Mutating a nanobody against an HTH cro/C1-type domain protein

The target is an HTH cro/C1-type domain-containing protein from Enterobacteriaceae: MTGYELRLWRKGMNWSSDRAAEELGVSLRTWKVYEKSEKVTRVVELATITLSLAAALPYFEHRKTSKERIVNRIQTLTGSAGLRGRQ

The starting nanobody, numbered sequentially along the chain, is: QVQLQESGGGLVQPGGSLRLSCAASGSNIALFSMGWYRQAPGKQREQVATIDIFDGTRYADSVKGRFTISRDNAKNTVYLQMNSLKPEDTAVYYCNANGDSDDDDDPDSWGQGTQVTVSS

Predicted structure:
């Protein structure tokens, strides 16, 4: 995952840079360094998956999303980071 | 960076249909909110439709019920199905990975767009 992709992810979450830094437990300066990096660390990449899944939970609960759709969403998000979410 | 290529535009009569495609390369769109935007000559670019990473969709009032945004993560492609086209839908259509977040370092990643012309 590149810093550019991290920025796109944050924008997709509809978060400011301040909000994203707070959610990761880092300073705003550190977050801005991440977004300008050629590649983010594996820890940061995995954090985006965790935060995306956490944001999805109320959505799944409110809409009573089917088991199949929930599994597919988890597979898509974890697959984006090279995780196979299995076995 | 992310490279986005719009296609599927053309000349169509009022009431007709078109399907626009946005093929992404260099990045996996599964993590991003994606959107379709349009710009008519002499007008500001406007948001037409968005799809978030949870497949939640939003539409401009002017296109609700006529346009449908969708995403195929396996093909890394976003679509805009446009039905019941009107002359006022005539514009260059762009896809982009934009959200409503405030950002002072926002890079502009607009592609060439695809022309849609609706005329009798």
């Amino acid at each position: 995952m590149t810093g550019y992709e991290l920025r796109l992810w944050r924008k997709g979450m509809n978060w400011s840079s301040d909000r994203a830094a707070e959610e990761l437990g880092v300073s705003l300066r550190t977050w801005k360094v991440y977004e300008k990096s050629e590649k983010v660390t594996r820890v940061v990449e995995l954090a985006t998956i965790t935060l995306s899944l956490a944001a999805a939970l109320p959505y799944f609960e409110h809409r009573k999303t089917s088991k199949e759709r929930i599994v597919n969403r988890i597979q898509t998000l974890t697959g984006s980071a090279g995780l196979r979410g299995r076995q | 960076q992310v490279q986005l290529q719009e296609s599927g535009g053309g000349l169509v009569q009022p009431g007709g249909s078109l399907r626009l495609s946005c093929a992404a390369s260099g990045s996996n769109i599964a993590l991003f909110s994606m959107g379709w935007y349009r710009q008519a000559p002499g007008k500001q670019r406007e948001q037409v439709a968005t799809i978030d990473i949870f497949d939640g969709t939003r539409y401009a009032d002017s296109v609700k019920g006529r346009f449908t945004i969708s995403r195929d993560n396996a093909k890394n492609t976003v679509y805009l199905q446009m039905n019941s086209l009107k002359p006022e839908d005539t514009a260059v259509y762009y896809c982009n990975a934009n959200g409503d977040s405030d950002d002072d370092d926002d890079p502009d990643s607009w592609g060439q767009g695809t022309q849609v012309t609706v005329s009798s």

Every structure and effect on binding described here is computed by a structure prediction model, and none is measured.

What happens when the binder's CDR3 takes D to N at position 100 and D to W at position 103? Predicted binding is improved, and both mutations are kept. D103 gives up a salt bridge to the target's R10, neither new residue makes a steady contact, and the binder's N28 now meets the target's S80. The contacts do little to explain the gain, though this very acidic loop may benefit from carrying less charge.

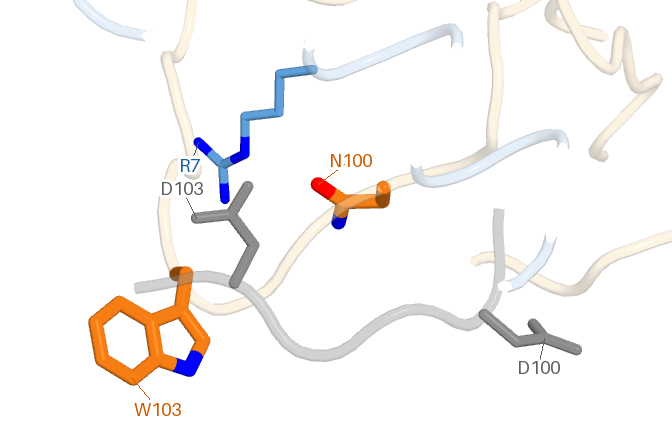
D to N at position 100 and D to W at position 103 near the target's R7, with the old binder laid onto the new pose, old side chains in gray, new ones in orange and target residues in blue. These views use one predicted model apiece and draw its polar contacts as dashes; some don't hold up in repeat predictions, and the text doesn't count them.

How about L to Y at position 31 in CDR1, with A to G at position 97 in CDR3? This variant ranks far worse. L31 rests against the target's S80 and A97 grazes its L8, but after the mutations the model cannot place the binder reliably, so neither can be singled out.

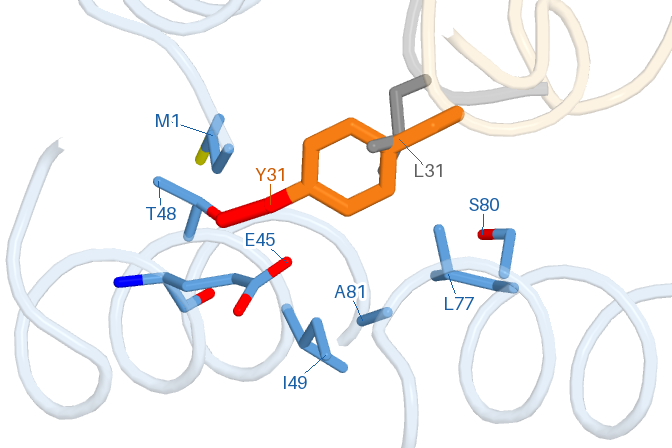
L to Y at position 31, among target residues including M1, I49, L77 and S80.

What does S to Q at position 33 do alongside D to Q at position 55? The result is a large predicted loss, again with an uncertain pose. S33 sits close to the target's G12, where a longer side chain may not fit. D55, in CDR2, forms a salt bridge with the target's R73 that neutral glutamine cannot reproduce.

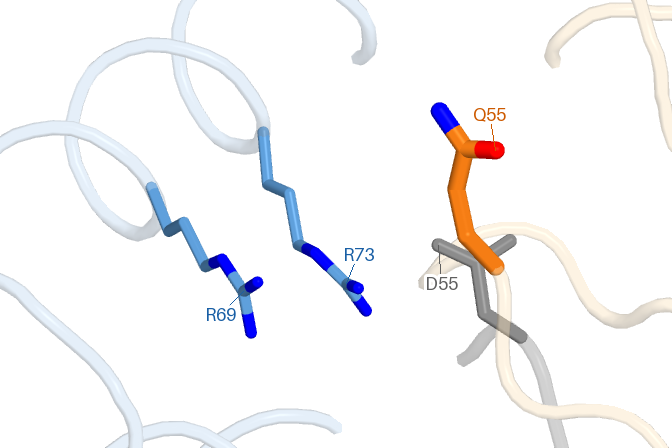
D to Q at position 55, with the target's R69 and R73.

How does the binder fare with F to L at position 32 and I to R at position 53? It is predicted to bind far worse, and no dependable complex emerges. F32 lies against the target's E5, L8 and W9, while I53 hydrogen bonds through its backbone to the target's R73. Losing the ring could hurt, as could bringing a positive charge near that arginine.

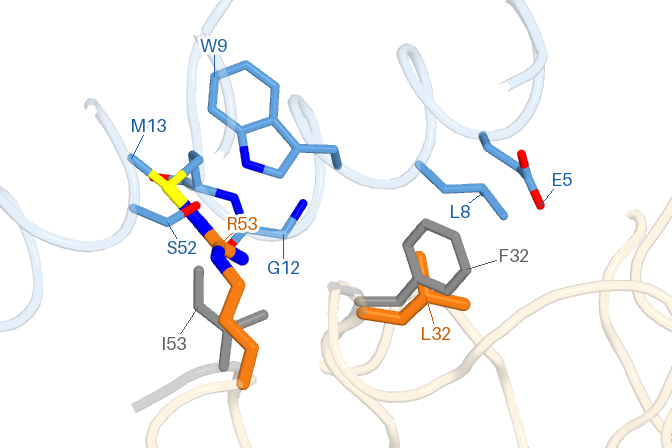
F to L at position 32 and I to R at position 53, with target residues including L8, W9 and M13.

And S to K at position 33 with I to V at position 53? Predicted binding is reduced. K33 still only brushes the target's G12, and V53 retains the backbone bond. The binder's D106 gains a salt bridge to the target's R7, but L31 leaves the target's S80 and F54 loses a backbone bond to its R63, suggesting a shift in how the loops sit.

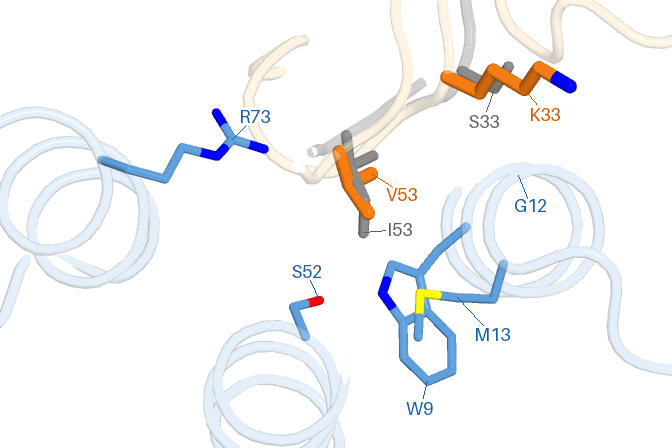
S to K at position 33 and I to V at position 53, with the target's G12, M13 and R73.

Back in CDR3, what comes of D to P at position 105 and D to Q at position 108? They bring a predicted gain and join the best design so far. Neither aspartate has a steady partner beforehand. Q108 now leans on the target's Y4, N100 hydrogen bonds to the backbone of its K11, and N100 and D102 both reach its N14. P105 makes no lasting contact, though proline may help shape the loop.

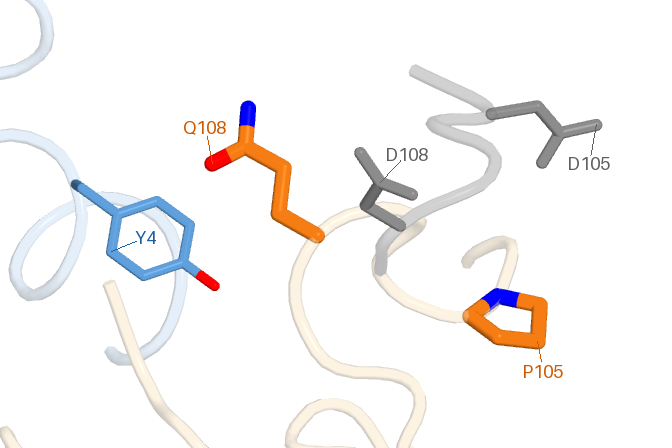
D to P at position 105 and D to Q at position 108 near the target's Y4, with the old binder laid onto the new pose.

What about D to E at position 106 with Q to L at position 108? The variant ranks worse. D106 hydrogen bonds to the target's Y4 and sits against Y4 and L8, whereas E106 trades these for a backbone bond to the target's K11. L108 covers Y4 and L8, but N100 loses its hold on K11 and N14. The loop appears to rearrange despite the conserved charge.

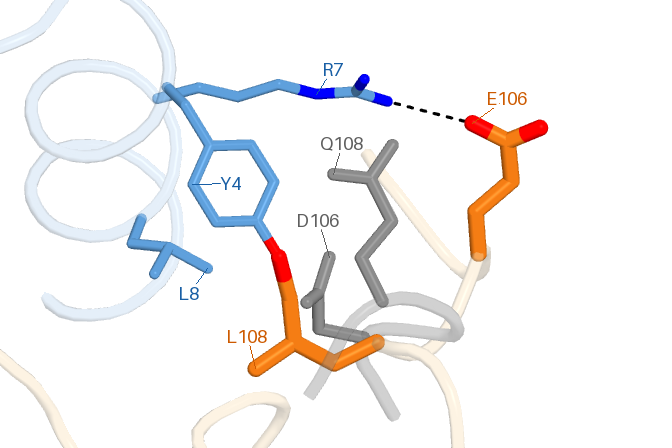
D to E at position 106 and Q to L at position 108 by the target's Y4, R7 and L8, with the old binder laid onto the new pose.

What is the effect of F to W at both position 32 and position 54? The pair is predicted to diminish binding. W32 touches the same target residues as F32, now E5 and L8. W54 reaches the target's F60 but gives up its A55 and the backbone bond to its R63. The binder's I53 also leaves the target's M13, so the extra bulk may displace CDR2.

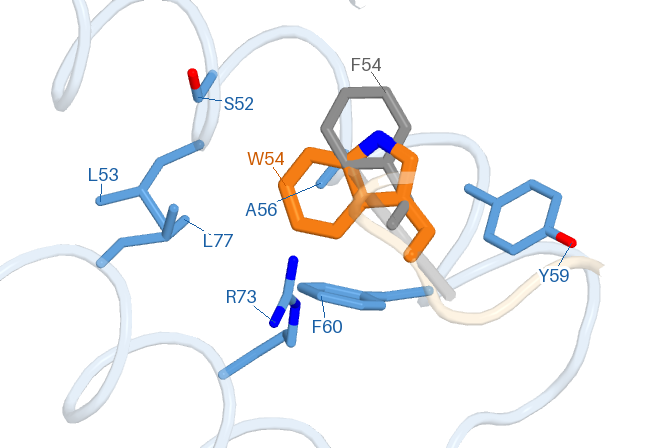
F to W at position 54, with target residues including S52, A56, Y59 and F60.

Where do D to T at position 102 and D to L at position 106 lead? Predicted binding is sharply reduced. D102's hydrogen bond to the target's N14 and D106's to its Y4 both vanish, and neither replacement finds a steady partner. N100 loses its contacts too. Unlike the aspartates replaced in the best design so far, these two may anchor the loop.

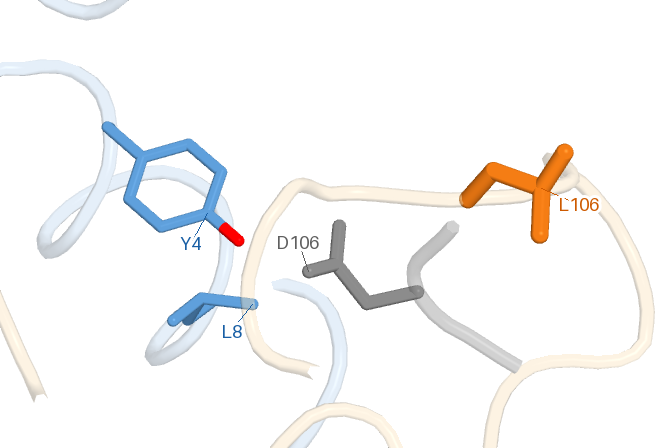
D to L at position 106, with the target's Y4 and L8.

How do F to Y at position 54 and A to L at position 97 compare with the best design so far? They rank far worse. Y54 keeps most of the phenylalanine's contacts but loses the target's S52, and L97 presses more firmly on its L8. Meanwhile the binder's V2, S27 and I53 lose packing against the target's Y4, E5 and M13, respectively. Filling one spot may loosen others.

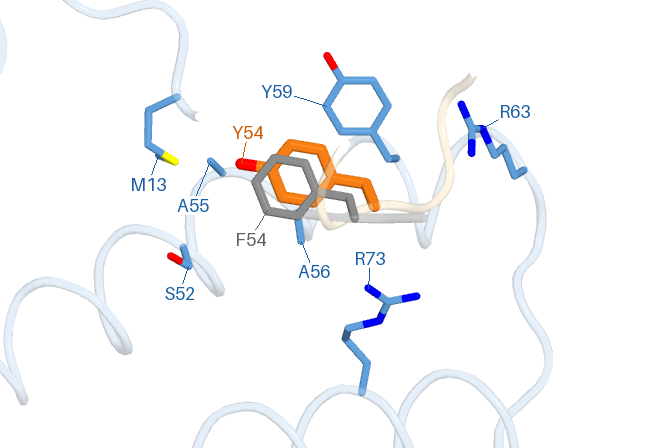
F to Y at position 54, with target residues including S52, A55, A56 and Y59.

What follows from L to S at position 31 and D to W at position 106? A large predicted loss, with no trustworthy pose to inspect. Serine shrinks the side chain facing the target's S80, and tryptophan removes the carboxylate beside its Y4. Either could be responsible.

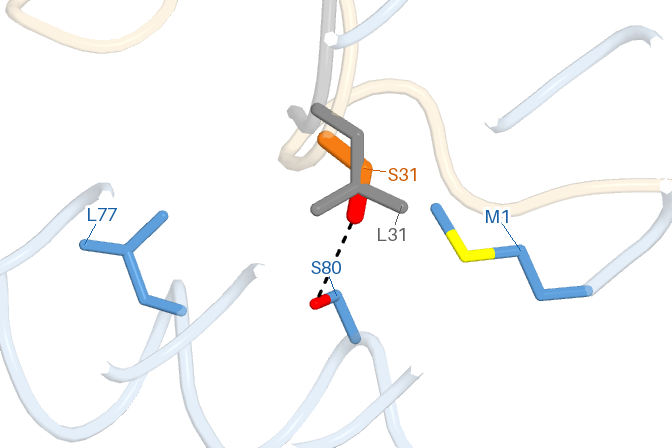
L to S at position 31, with the target's M1, L77 and S80.

What if F to Y at position 54 comes with N to D at position 100? This variant is predicted to bind far worse. Y54 again loses the target's S52. D100 only skims the target's K11, without the backbone bond or the N14 contact. Asparagine's amide can donate a hydrogen bond to a backbone carbonyl and aspartate cannot, which may explain part of the loss.

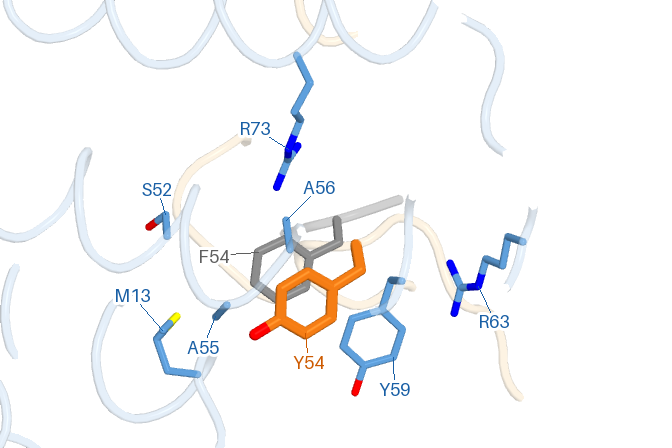
F to Y at position 54, with target residues including A56, Y59 and R63.

What happens with D to N at position 55 and D to A at position 106? Predicted binding falls a long way. N55 has only a faint contact with the target's R73 in place of the salt bridge. A106 still touches the target's Y4, but loses the hydrogen bond and the contact with L8. Both carboxylates plausibly matter, although the pair cannot separate them.

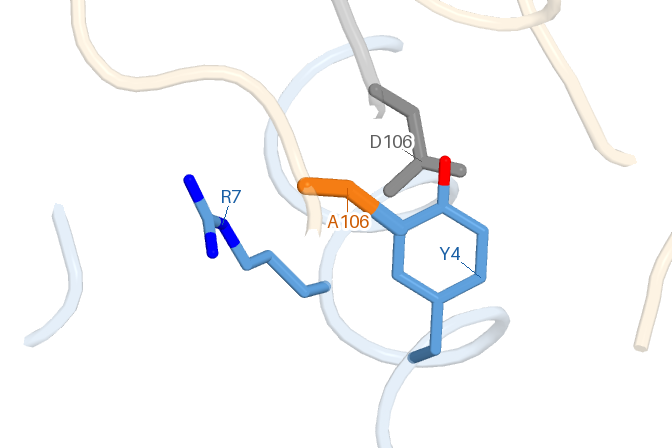
D to A at position 106 near the target's Y4 and R7, with the old binder laid onto the new pose.

How does F to Y at position 32 work out with N to D at position 100? It ranks worse. Y32 adds the target's W9 to its contacts, but the binder's S27 loses its hydrogen bond to the target's E5. D100 has no steady contact, which again hints that the amide is useful there.

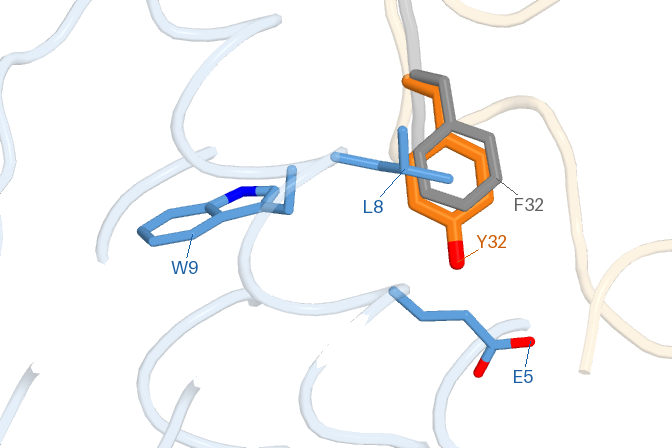
F to Y at position 32, with the target's E5, L8 and W9.

What about L to F at position 31 and I to L at position 53? Together they are predicted to boost binding, and both are carried forward. Where L31 meets the target's S80, F31 nestles among its M1, W9, I49 and L77, a hydrophobic patch that seems suited to a plain aromatic ring. L53 adds the target's G12 while keeping M13 and the backbone bond to R73. The binder's D55 also gains a salt bridge to the target's R69, and N100 a hydrogen bond to its N14.

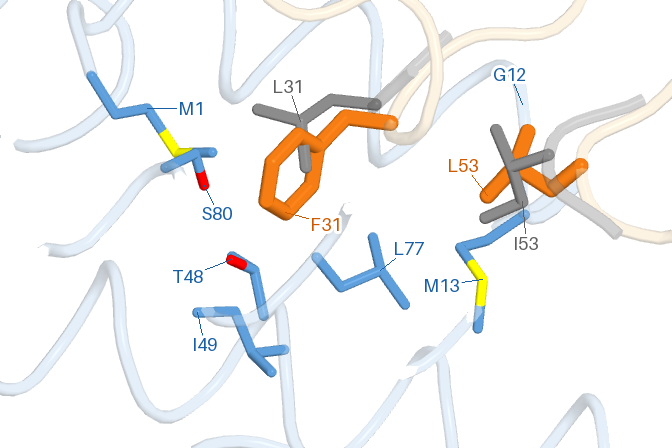
L to F at position 31 and I to L at position 53, with target residues including M1, G12, M13, I49 and L77.

What does returning L to I at position 53 do, together with N to Y at position 100? The predicted loss is large. I53 drops the target's G12, and Y100 only grazes its K11 and G12, forfeiting the hydrogen bonds to K11 and N14. Isoleucine served in earlier best designs, so the tyrosine is the likelier cause, though it is not tested alone.

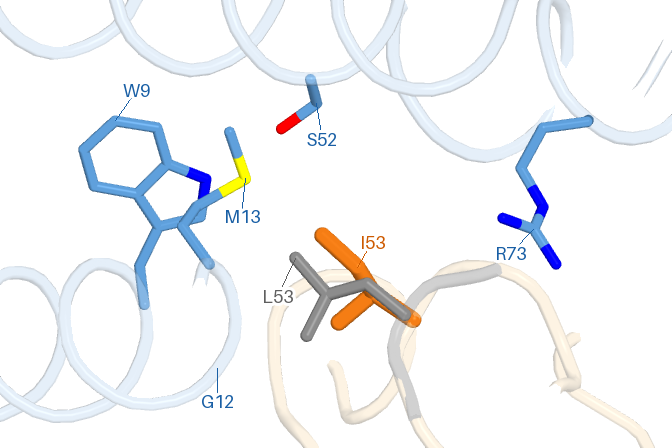
L to I at position 53, with the target's G12, M13 and R73.

And L to T at position 53 with G to R at position 56? Predicted binding is greatly reduced. T53 keeps the backbone bond but loses the target's G12 and M13, probably being too short and polar to cover them. G56 is only lightly in touch with the target's R63; R56 hydrogen bonds to its Y59, while the binder's F54 loses its backbone bond to R63.

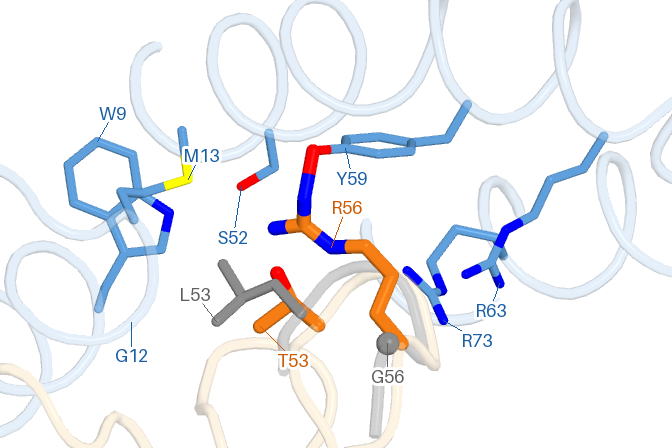
L to T at position 53 and G to R at position 56, with target residues including G12, M13, Y59 and R63.

The best design overall carries F31, L53, N100, W103, P105 and Q108. It has a confidently modelled interface and is predicted to bind far better than the start: QVQLQESGGGLVQPGGSLRLSCAASGSNIAFFSMGWYRQAPGKQREQVATIDLFDGTRYADSVKGRFTISRDNAKNTVYLQMNSLKPEDTAVYYCNANGNSDWDPDPQSWGQGTQVTVSS

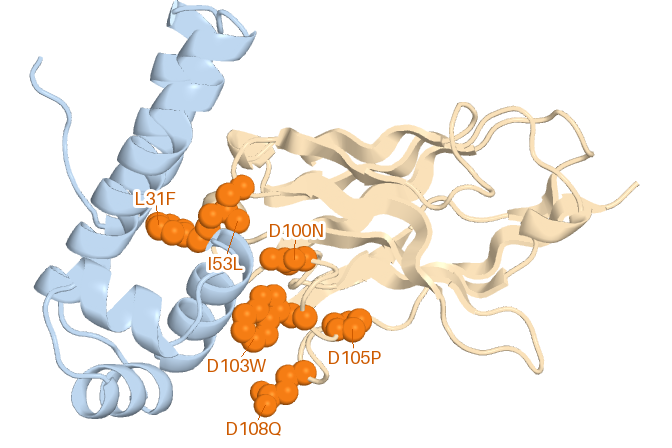
The whole final complex, with the target in pale blue, the binder in pale orange and side chains that differ from the start as orange spheres.

Since every variant pairs two mutations, preferences at single positions remain inferences. The predictions favor hydrophobic side chains in CDR1 and CDR2 against the target's helices: F31 on its M1, W9, I49 and L77, F32 on E5 and L8, L53 on G12 and M13, and F54 on A55, A56 and Y59. They also favor well-placed polar groups: the binder's D55 for the target's R69 and R73, N100 for the K11 backbone and N14, D102 for N14, and D106 for Y4. The binder's W103 and Q108 add contact with the target's K11 and Y4, respectively.

Aspartates with no steady partner appear replaceable, but the predictions discourage changing those at binder positions 55, 102 and 106. They also weigh against tyrosine or tryptophan in place of the interface phenylalanines, small or polar residues at 31 and 53, and long side chains at 33 and 56.